The site on this target, a putative pterin-4-alpha-carbinolamine dehydratase from Microbacteriaceae, is a largely hydrophobic surface of helix, strand and loop, interspersed with charges. A nanobody has to cover the greasy parts without stranding polar groups away from water.

Target: MTSTLDSGATSDALEGTAFTHEGDALVAHFDTKDFAGAMRLLNAVADSAESLNHHPDVELGYGRLDLRLTSHEAGGVTDLDLELARHVQAAARELGYA

Starting nanobody: QVQLQESGGGLVQPGGSLRLSCAASGSIEDIDFVGWYRQVPGKERELVATIVRGGFKVFADSARGRFTISRGNAKNTVYLQMNNLKPEDTAVYYCWSFTLGESDTFTWGQGTQVTVSS

Here is the predicted structure of the unmutated complex.
Amino acid sequence: MTSTLDSGATSDALEGTAFTHEGDALVAHFDTKDFAGAMRLLNAVADSAESLNHHPDVELGYGRLDLRLTSHEAGGVTDLDLELARHVQAAARELGYA
Amino acid sequence: QVQLQESGGGLVQPGGSLRLSCAASGSIEDIDFVGWYRQVPGKERELVATIVRGGFKVFADSARGRFTISRGNAKNTVYLQMNNLKPEDTAVYYCWSFTLGESDTFTWGQGTQVTVSS
């Protein structure tokens, strides 16, 4: 059974990333310059979500991607959300958006 | 080359439902994303919903909880189910597809009018 993590428990893991712990979720905003960049990042996020069988809420814009990661079964942030955040951050860095 | 054809628009009363269809033909195996955007004349285009090749779905906040996006059994058709429609949903709805590659390819259809009015 996975326990939820409060913002104090996640702050070190999130340092240097685009993610912040807001309430029951990890949230991030990525500027991608254009739509093609947003789609490339979205594709990488989708690959990570499928690999982990853990899916974020996503808002797609014409040069941005916004993410909200939470474990609805647990009612908050878990280690799985942190793992997804790490994958997304790495992909964003690889694409030049972080 | 991909061609897209929308259908299913029309006039509906507030609170009603409408299902839009987007039929794709041509080089559909190359498509990475299919989605919908809408536009009211004089306003910015709004991305409404997107479905990625693997089935992952993305929604605008204005659509979340009221709209669903799905792929047909043959994978050449994408549907936008719109429920609890409101006057502010009145717009021309465009299907679009996007293929990532050396040269990104964006294709859109002709649009279908949705009007929500009593």

Numbering is sequential along each chain, rather than by an antibody scheme. The structures, and the binding verdicts drawn from their interfaces, are computed rather than measured. Each step is compared with the reference, the best design so far.

## Step 1: Asp104

Binder aspartate 104, in CDR3, goes to glutamine. The aspartate forms a salt bridge with target Arg40. Honestly, the mutant looks like a step backward in predicted binding. No reliable pose emerges, plausibly because a neutral amide cannot replace the charge pairing.

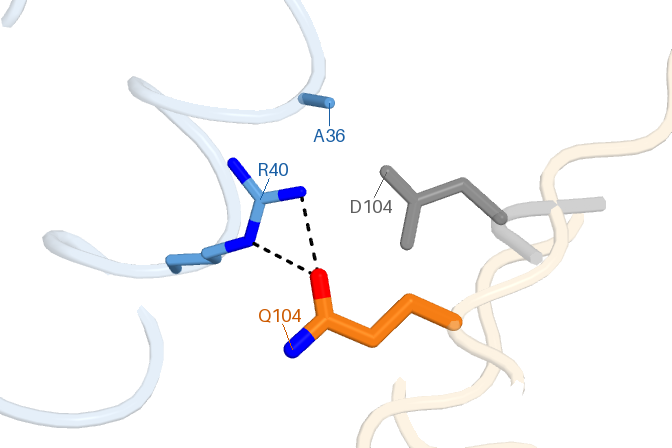
Aspartate 104 to glutamine near Ala36 and Arg40, with the old side chain gray, the new one orange and target residues blue. Each close-up shows one of several predicted models, with close polar atoms joined by dashes; the description keeps to bonds found in a majority of the models.

## Step 2: Phe56

Binder phenylalanine 56, in CDR2, goes to threonine. The ring lies against target Leu42, Ala46, His55, Pro56 and Val58. What happens to predicted binding is that it goes down. The nanobody cannot be placed confidently; threonine is probably too short and polar to cover this patch.

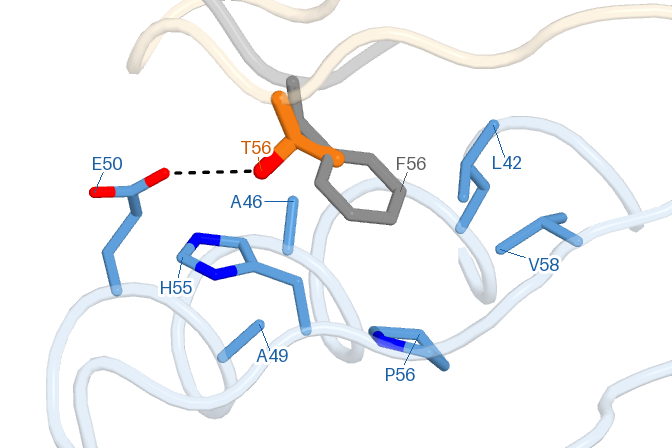
Phenylalanine 56 to threonine, with target Leu42, Ala46, His55, Pro56 and Val58.

## Step 3: Phe56, Phe98 and Gly101

Binder phenylalanines 56 and 98 both go to tyrosine, and glycine 101 to asparagine. Phe56 covers the patch just described. In CDR3, Phe98 touches target Ala36 and Met39, and the Gly101 backbone hydrogen-bonds to Arg40. Flagging this combination: probably looser than the reference, as modelled.

Tyr56 meets target Ala46, Glu50 and His55, leaving Leu42, Pro56 and Val58. Tyr98 adds target Phe35, Asn101 makes no lasting contact, and binder Leu47 loses target Phe35 and Gly61. The blame cannot be assigned to a single replacement.

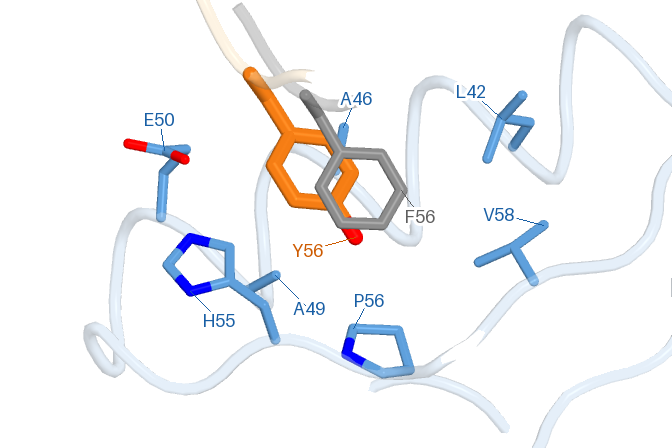
Phenylalanine 56 to tyrosine, with target Leu42, Ala46, Glu50, His55, Pro56 and Val58.

## Step 4: Phe56

Binder phenylalanine 56 goes to tyrosine alone, on the patch between target Leu42 and Pro56. So, this variant versus the reference: it is predicted to bind more weakly. Its placement is uncertain. The only addition is a hydroxyl, which may be crowded or poorly solvated here.

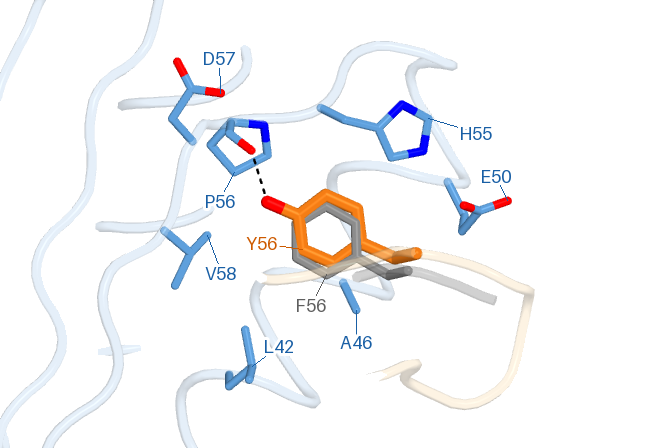
Phenylalanine 56 to tyrosine, with target Leu42, Ala46, His55, Pro56 and Val58.

## Step 5: Phe98

Binder phenylalanine 98, resting on target Ala36 and Met39, goes to tryptophan. Honestly, the mutant looks like a long step backward in the prediction. No dependable complex appears, suggesting that the indole is too bulky against this helix.

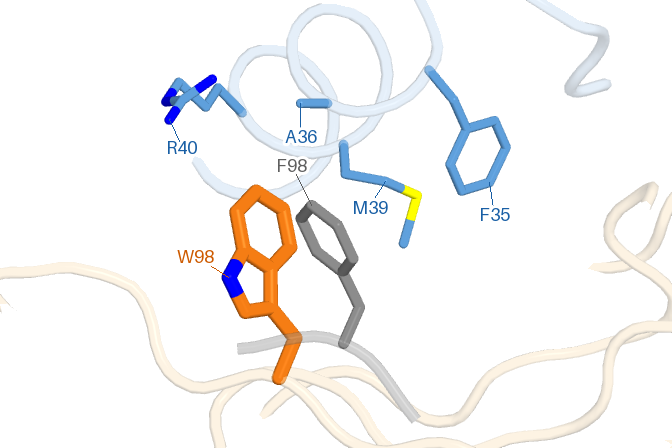
Phenylalanine 98 to tryptophan, with target Phe35, Ala36, Met39 and Arg40.

## Step 6: Thr50

Binder threonine 50, in CDR2, goes to lysine. The threonine only grazes target Met39 and Leu60. What happens to computed binding is that it falls sharply. The pose becomes unreliable, likely because a long, charged chain is forced among hydrophobic neighbors.

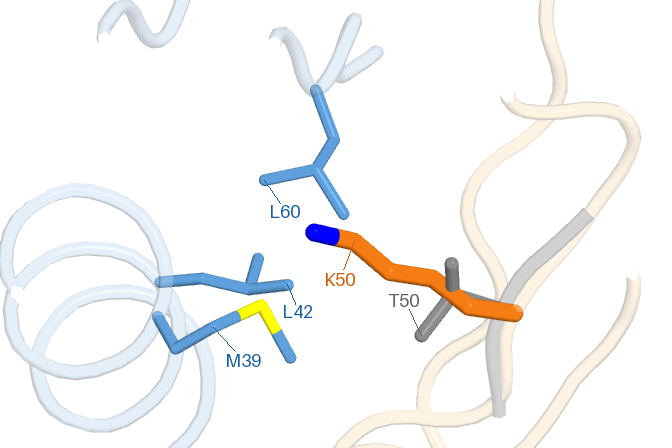
Threonine 50 to lysine, overlaid on the earlier design's pose, with target Met39, Leu42 and Leu60.

## Step 7: Gly54

Binder glycine 54, in CDR2 and without a consistent target contact, goes to methionine. Flagging this replacement: probably tighter than the reference, by prediction. Methionine makes no consistent contact either, so the contacts leave the gain unexplained. The Met54 design becomes the reference.

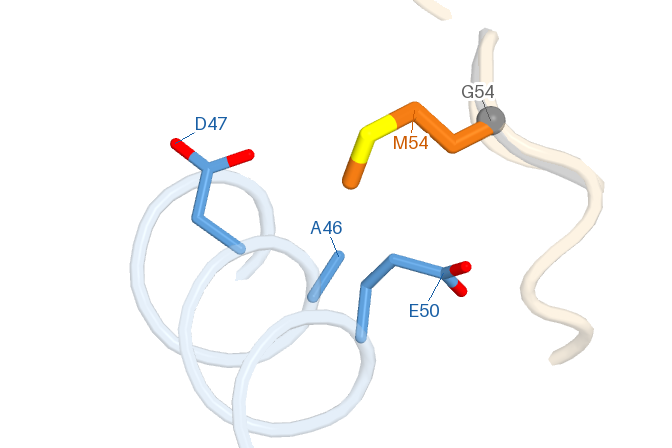
Glycine 54 to methionine, with target Ala46, Asp47 and Glu50.

## Step 8: Asp32

Binder aspartate 32, in CDR1, goes to asparagine. The aspartate has no persistent partner on the target. So, the variant versus the reference: its modelled binding is much weaker. Asn32 brushes target Asn43, while binder Leu47 loses target Gly61 and Tyr62, and binder Thr50 loses Leu60. These distant losses suggest a shifted pose, though its cause is unclear.

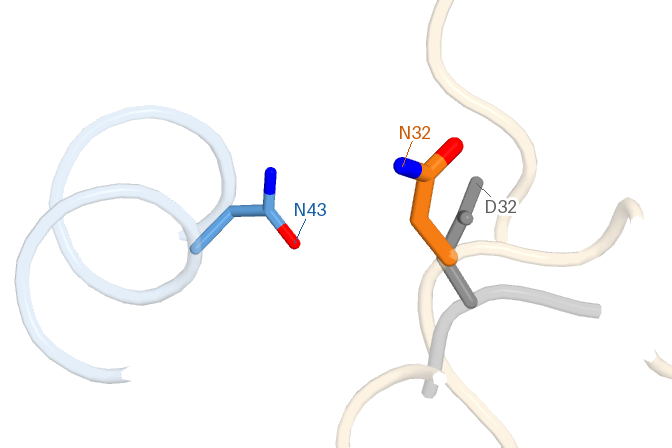
Aspartate 32 to asparagine, with target Asn43.

## Step 9: Leu100

Binder leucine 100, in CDR3, goes to isoleucine. In the current reference it touches target Met39 and Arg40. Honestly, the mutant looks like a setback for predicted binding. Ile100 keeps Arg40 but trades Met39 for Asn43; binder Thr50 also loses target Leu60, and binder Phe98 loses Phe35. Branching nearer the backbone may fit the helix less well.

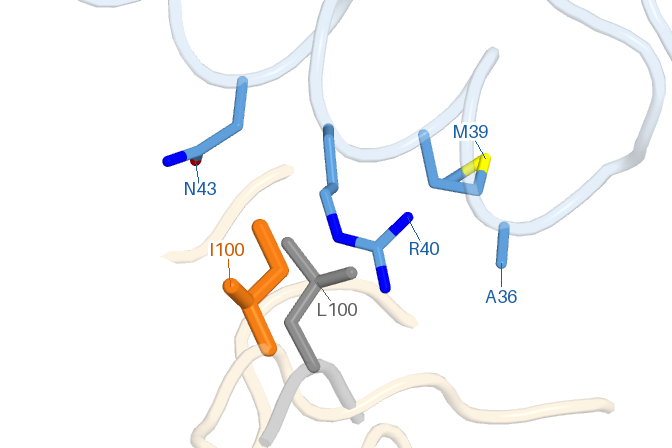
Leucine 100 to isoleucine, with target Ala36, Met39, Arg40 and Asn43.

## Step 10: Phe98

Binder phenylalanine 98, now against target Phe35, Ala36 and Met39, goes to glutamate. What happens to predicted binding is that it drops steeply. No trustworthy pose is found. Burying a carboxylate here is probably costly; together with the tryptophan result, this suggests that both size and hydrophobicity matter.

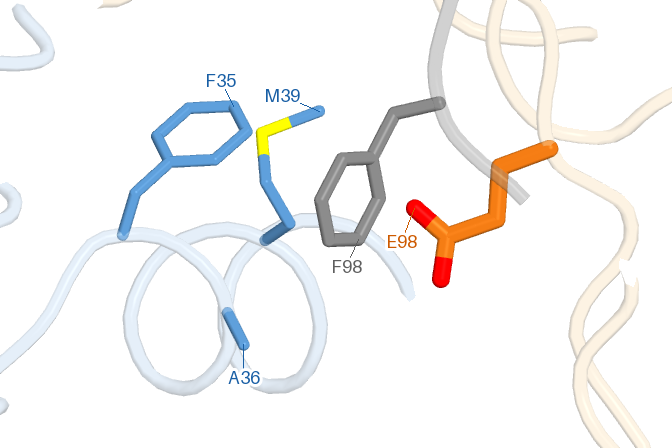
Phenylalanine 98 to glutamate, with target Phe35, Ala36 and Met39.

## Step 11: Val52

Binder valine 52, in CDR2 against target Leu42 and Ala46, goes to leucine. Flagging this one: probably indistinguishable from the reference in computed binding. Leu52 keeps only Leu42, and the binder's Thr50 and Phe98 lose target Leu60 and Phe35, respectively. Those losses are apparently tolerable, so they may not explain step 9 either. Valine stays.

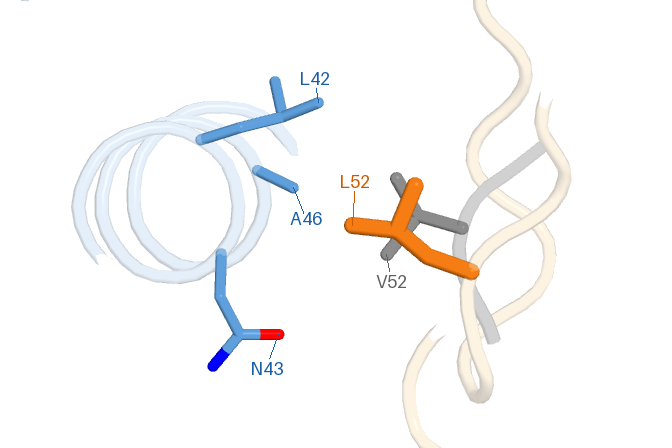
Valine 52 to leucine, with target Leu42, Asn43 and Ala46.

## Step 12: Val52

Binder valine 52 goes to methionine, again starting from contacts with target Leu42 and Ala46. So, the variant versus the reference: they are predicted to bind about equally. Met52 keeps both and reaches Asn43, but the losses at binder Thr50 and Phe98 recur, and binder Phe56 leaves target Pro56. The position seems to accept larger hydrophobic chains without rewarding them. Valine stays.

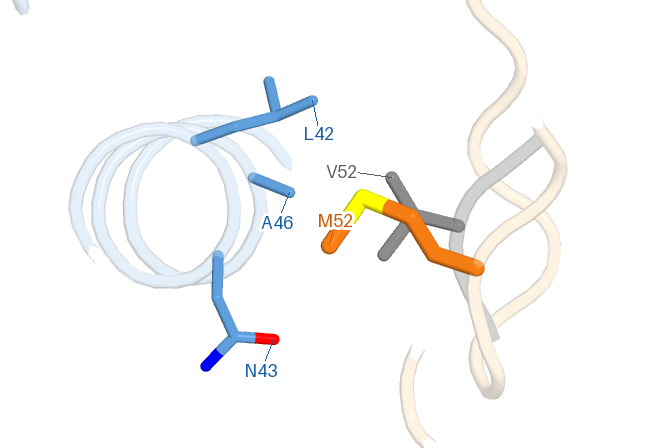
Valine 52 to methionine, with target Leu42, Asn43 and Ala46.

## Step 13: Phe33

Binder phenylalanine 33, in CDR1, goes to isoleucine. The ring sits on target Met39, Leu42 and Asn43. Honestly, the mutant looks like a large improvement in predicted binding.

Ile33 retains only Met39, but binder Phe106 gains target Ala36 and Met39, and binder Trp108 gains Phe35. Meanwhile, binder Val58 loses target Leu42, and binder Phe98 loses Phe35. A compact, beta-branched side chain may let CDR3 and the neighboring framework settle against the helix. This design becomes the reference.

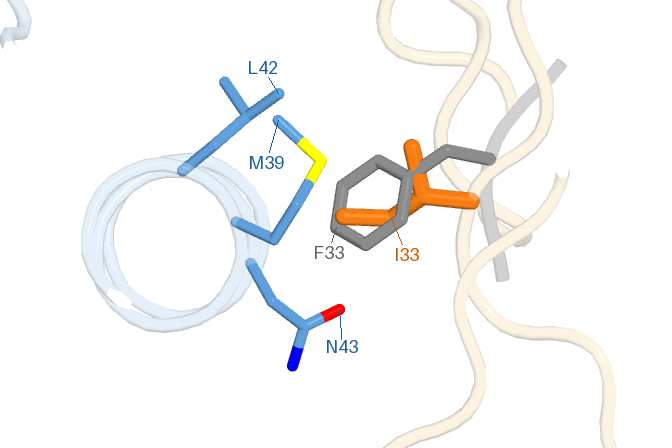
Phenylalanine 33 to isoleucine, with target Met39, Leu42 and Asn43.

## Step 14: Glu29, Asp32 and Met54

Binder glutamate 29 goes to aspartate, aspartate 32 to asparagine, and methionine 54 to threonine. In this reference, Glu29 in CDR1 has no regular contact, Asp32 skims target Asn43, and Met54 now lies on target Ala46, Asp47 and Glu50. What happens to predicted binding is that it goes up.

Asp29 remains unengaged, Asn32 still skims Asn43, and Thr54 only lightly touches methionine's partners. Binder Ile33 gains target Leu42 and Asn43. No single replacement can take the credit, but Asn32, very unfavorable in step 8, is accommodated in this setting. All three carry into the new reference.

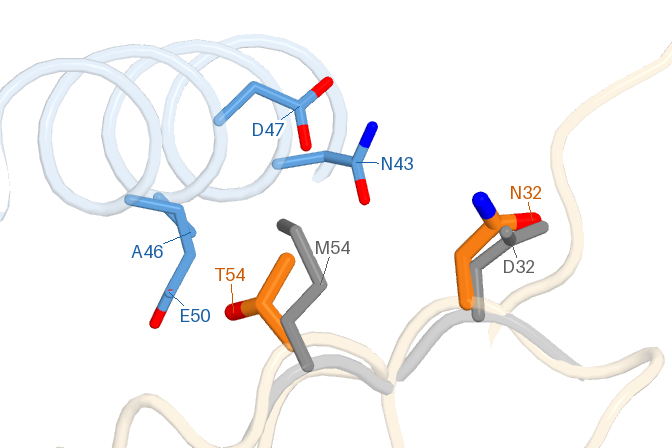
Methionine 54 to threonine and aspartate 32 to asparagine, with target Asn43, Ala46, Asp47 and Glu50.

## Step 15: Thr54, Asp104 and Phe106

Binder threonine 54 goes to arginine, aspartate 104 to glutamate, and phenylalanine 106 to histidine. Thr54 grazes target Ala46, Asp47 and Glu50, Asp104 pairs with Arg40, and Phe106 covers Phe35, Ala36 and Met39. Flagging this set: probably far looser than the reference, as computed.

The complex has no convincing pose, despite the acidic residues available to arginine. A more polar ring at 106 or altered salt-bridge geometry could be responsible, but the effects cannot be separated.

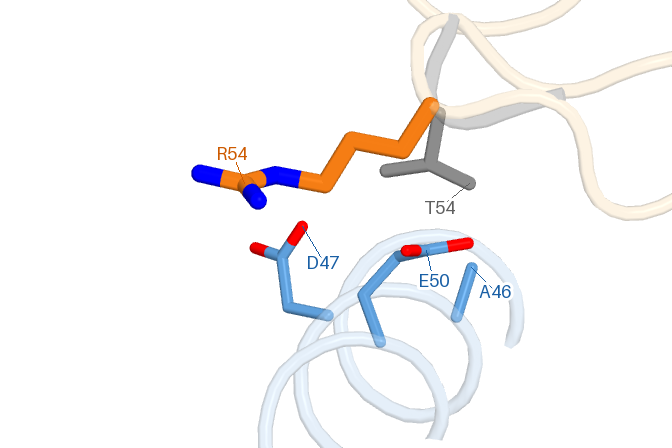
Threonine 54 to arginine, overlaid on the earlier design's pose, with target Ala46, Asp47 and Glu50.

## Step 16: Ile33

Binder isoleucine 33, against target Met39, Leu42 and Asn43, goes to lysine. So, the variant versus the reference: it is expected to bind far more weakly. No firm placement results, plausibly because lysine brings an unpaired charge into hydrophobic packing.

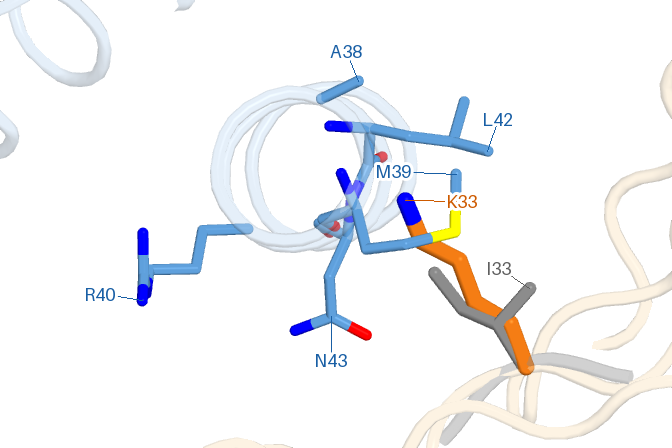
Isoleucine 33 to lysine, overlaid on the earlier design's pose, with target Met39, Arg40, Leu42 and Asn43.

## Step 17: Ile33

Binder isoleucine 33 goes to leucine, starting from the same contacts with target Met39, Leu42 and Asn43. Honestly, the mutant looks like a major step backward in modelled binding.

Leu33 keeps those partners, and binder Val58 regains target Leu42, but binder Trp108 loses Phe35. This partly reverses the rearrangement of step 13. Since leucine and phenylalanine both lack a beta branch, shape seems to matter beyond hydrophobicity.

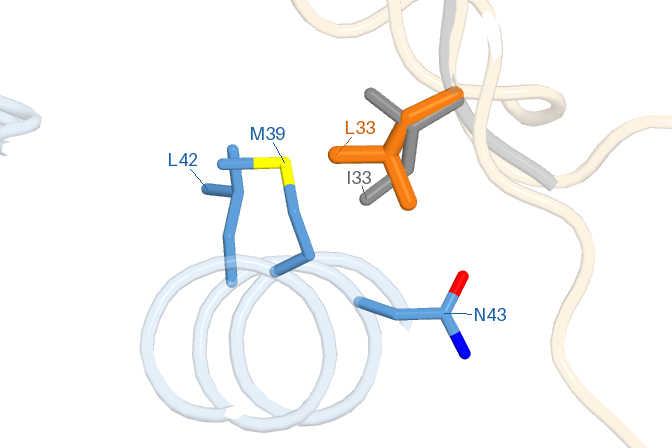
Isoleucine 33 to leucine, with target Met39, Leu42 and Asn43.

## Step 18: Phe56

Binder phenylalanine 56, on target Leu42, Ala46, His55, Pro56 and Val58, goes to methionine. What happens to predicted binding is that it roughly stays put. Met56 keeps all but Val58, and binder Thr54 settles onto target Ala46. Given the threonine and tyrosine results in an earlier background, a sizable nonpolar chain seems more important than aromaticity. Phenylalanine stays.

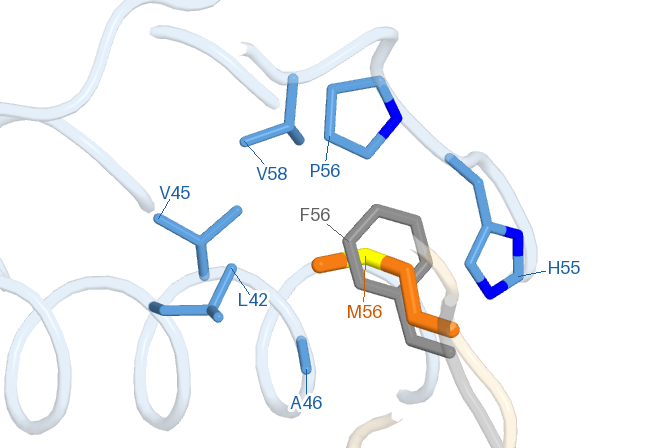
Phenylalanine 56 to methionine, with target Leu42, Ala46, His55, Pro56 and Val58.

## The resulting design

The best design is that of step 14, with Asp29, Asn32, Ile33 and Thr54. It has a confidently modelled interface and is predicted to bind far better than the starting nanobody.

Final nanobody: QVQLQESGGGLVQPGGSLRLSCAASGSIDDINIVGWYRQVPGKERELVATIVRTGFKVFADSARGRFTISRGNAKNTVYLQMNNLKPEDTAVYYCWSFTLGESDTFTWGQGTQVTVSS

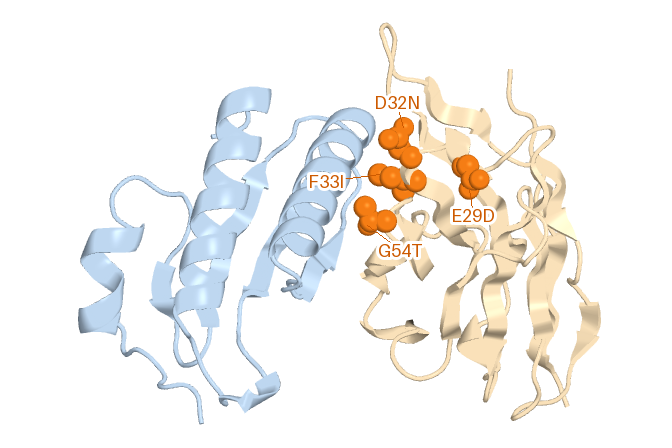
The final complex, with the target pale blue, the binder pale orange and side chains that differ from the start as orange spheres.

## What this target wants

The predictions favor hydrophobic side chains of the appropriate shape along the target helix from Phe35 to Ala46. Binder position 33 prefers isoleucine over phenylalanine, leucine or lysine. Position 98 prefers phenylalanine over tryptophan or glutamate, and 100 prefers leucine over isoleucine. Binder Trp96, Phe106 and Trp108 complete the cover around target Phe35 and Met39, while framework Leu47 and Arg45 meet the region around target Tyr62, though none of these is varied alone.

Binder position 56 favors a large nonpolar chain, phenylalanine or methionine, and 52 accepts valine, leucine or methionine. Aspartate at 104 supplies the charge partner for target Arg40. The predictions argue against neutralizing that aspartate, placing hydroxyl-bearing residues at 56, or introducing charge at 33, 50 or 98. Peripheral positions such as 32 and 54 are best judged within the whole design, since their contacts alone say little about predicted binding.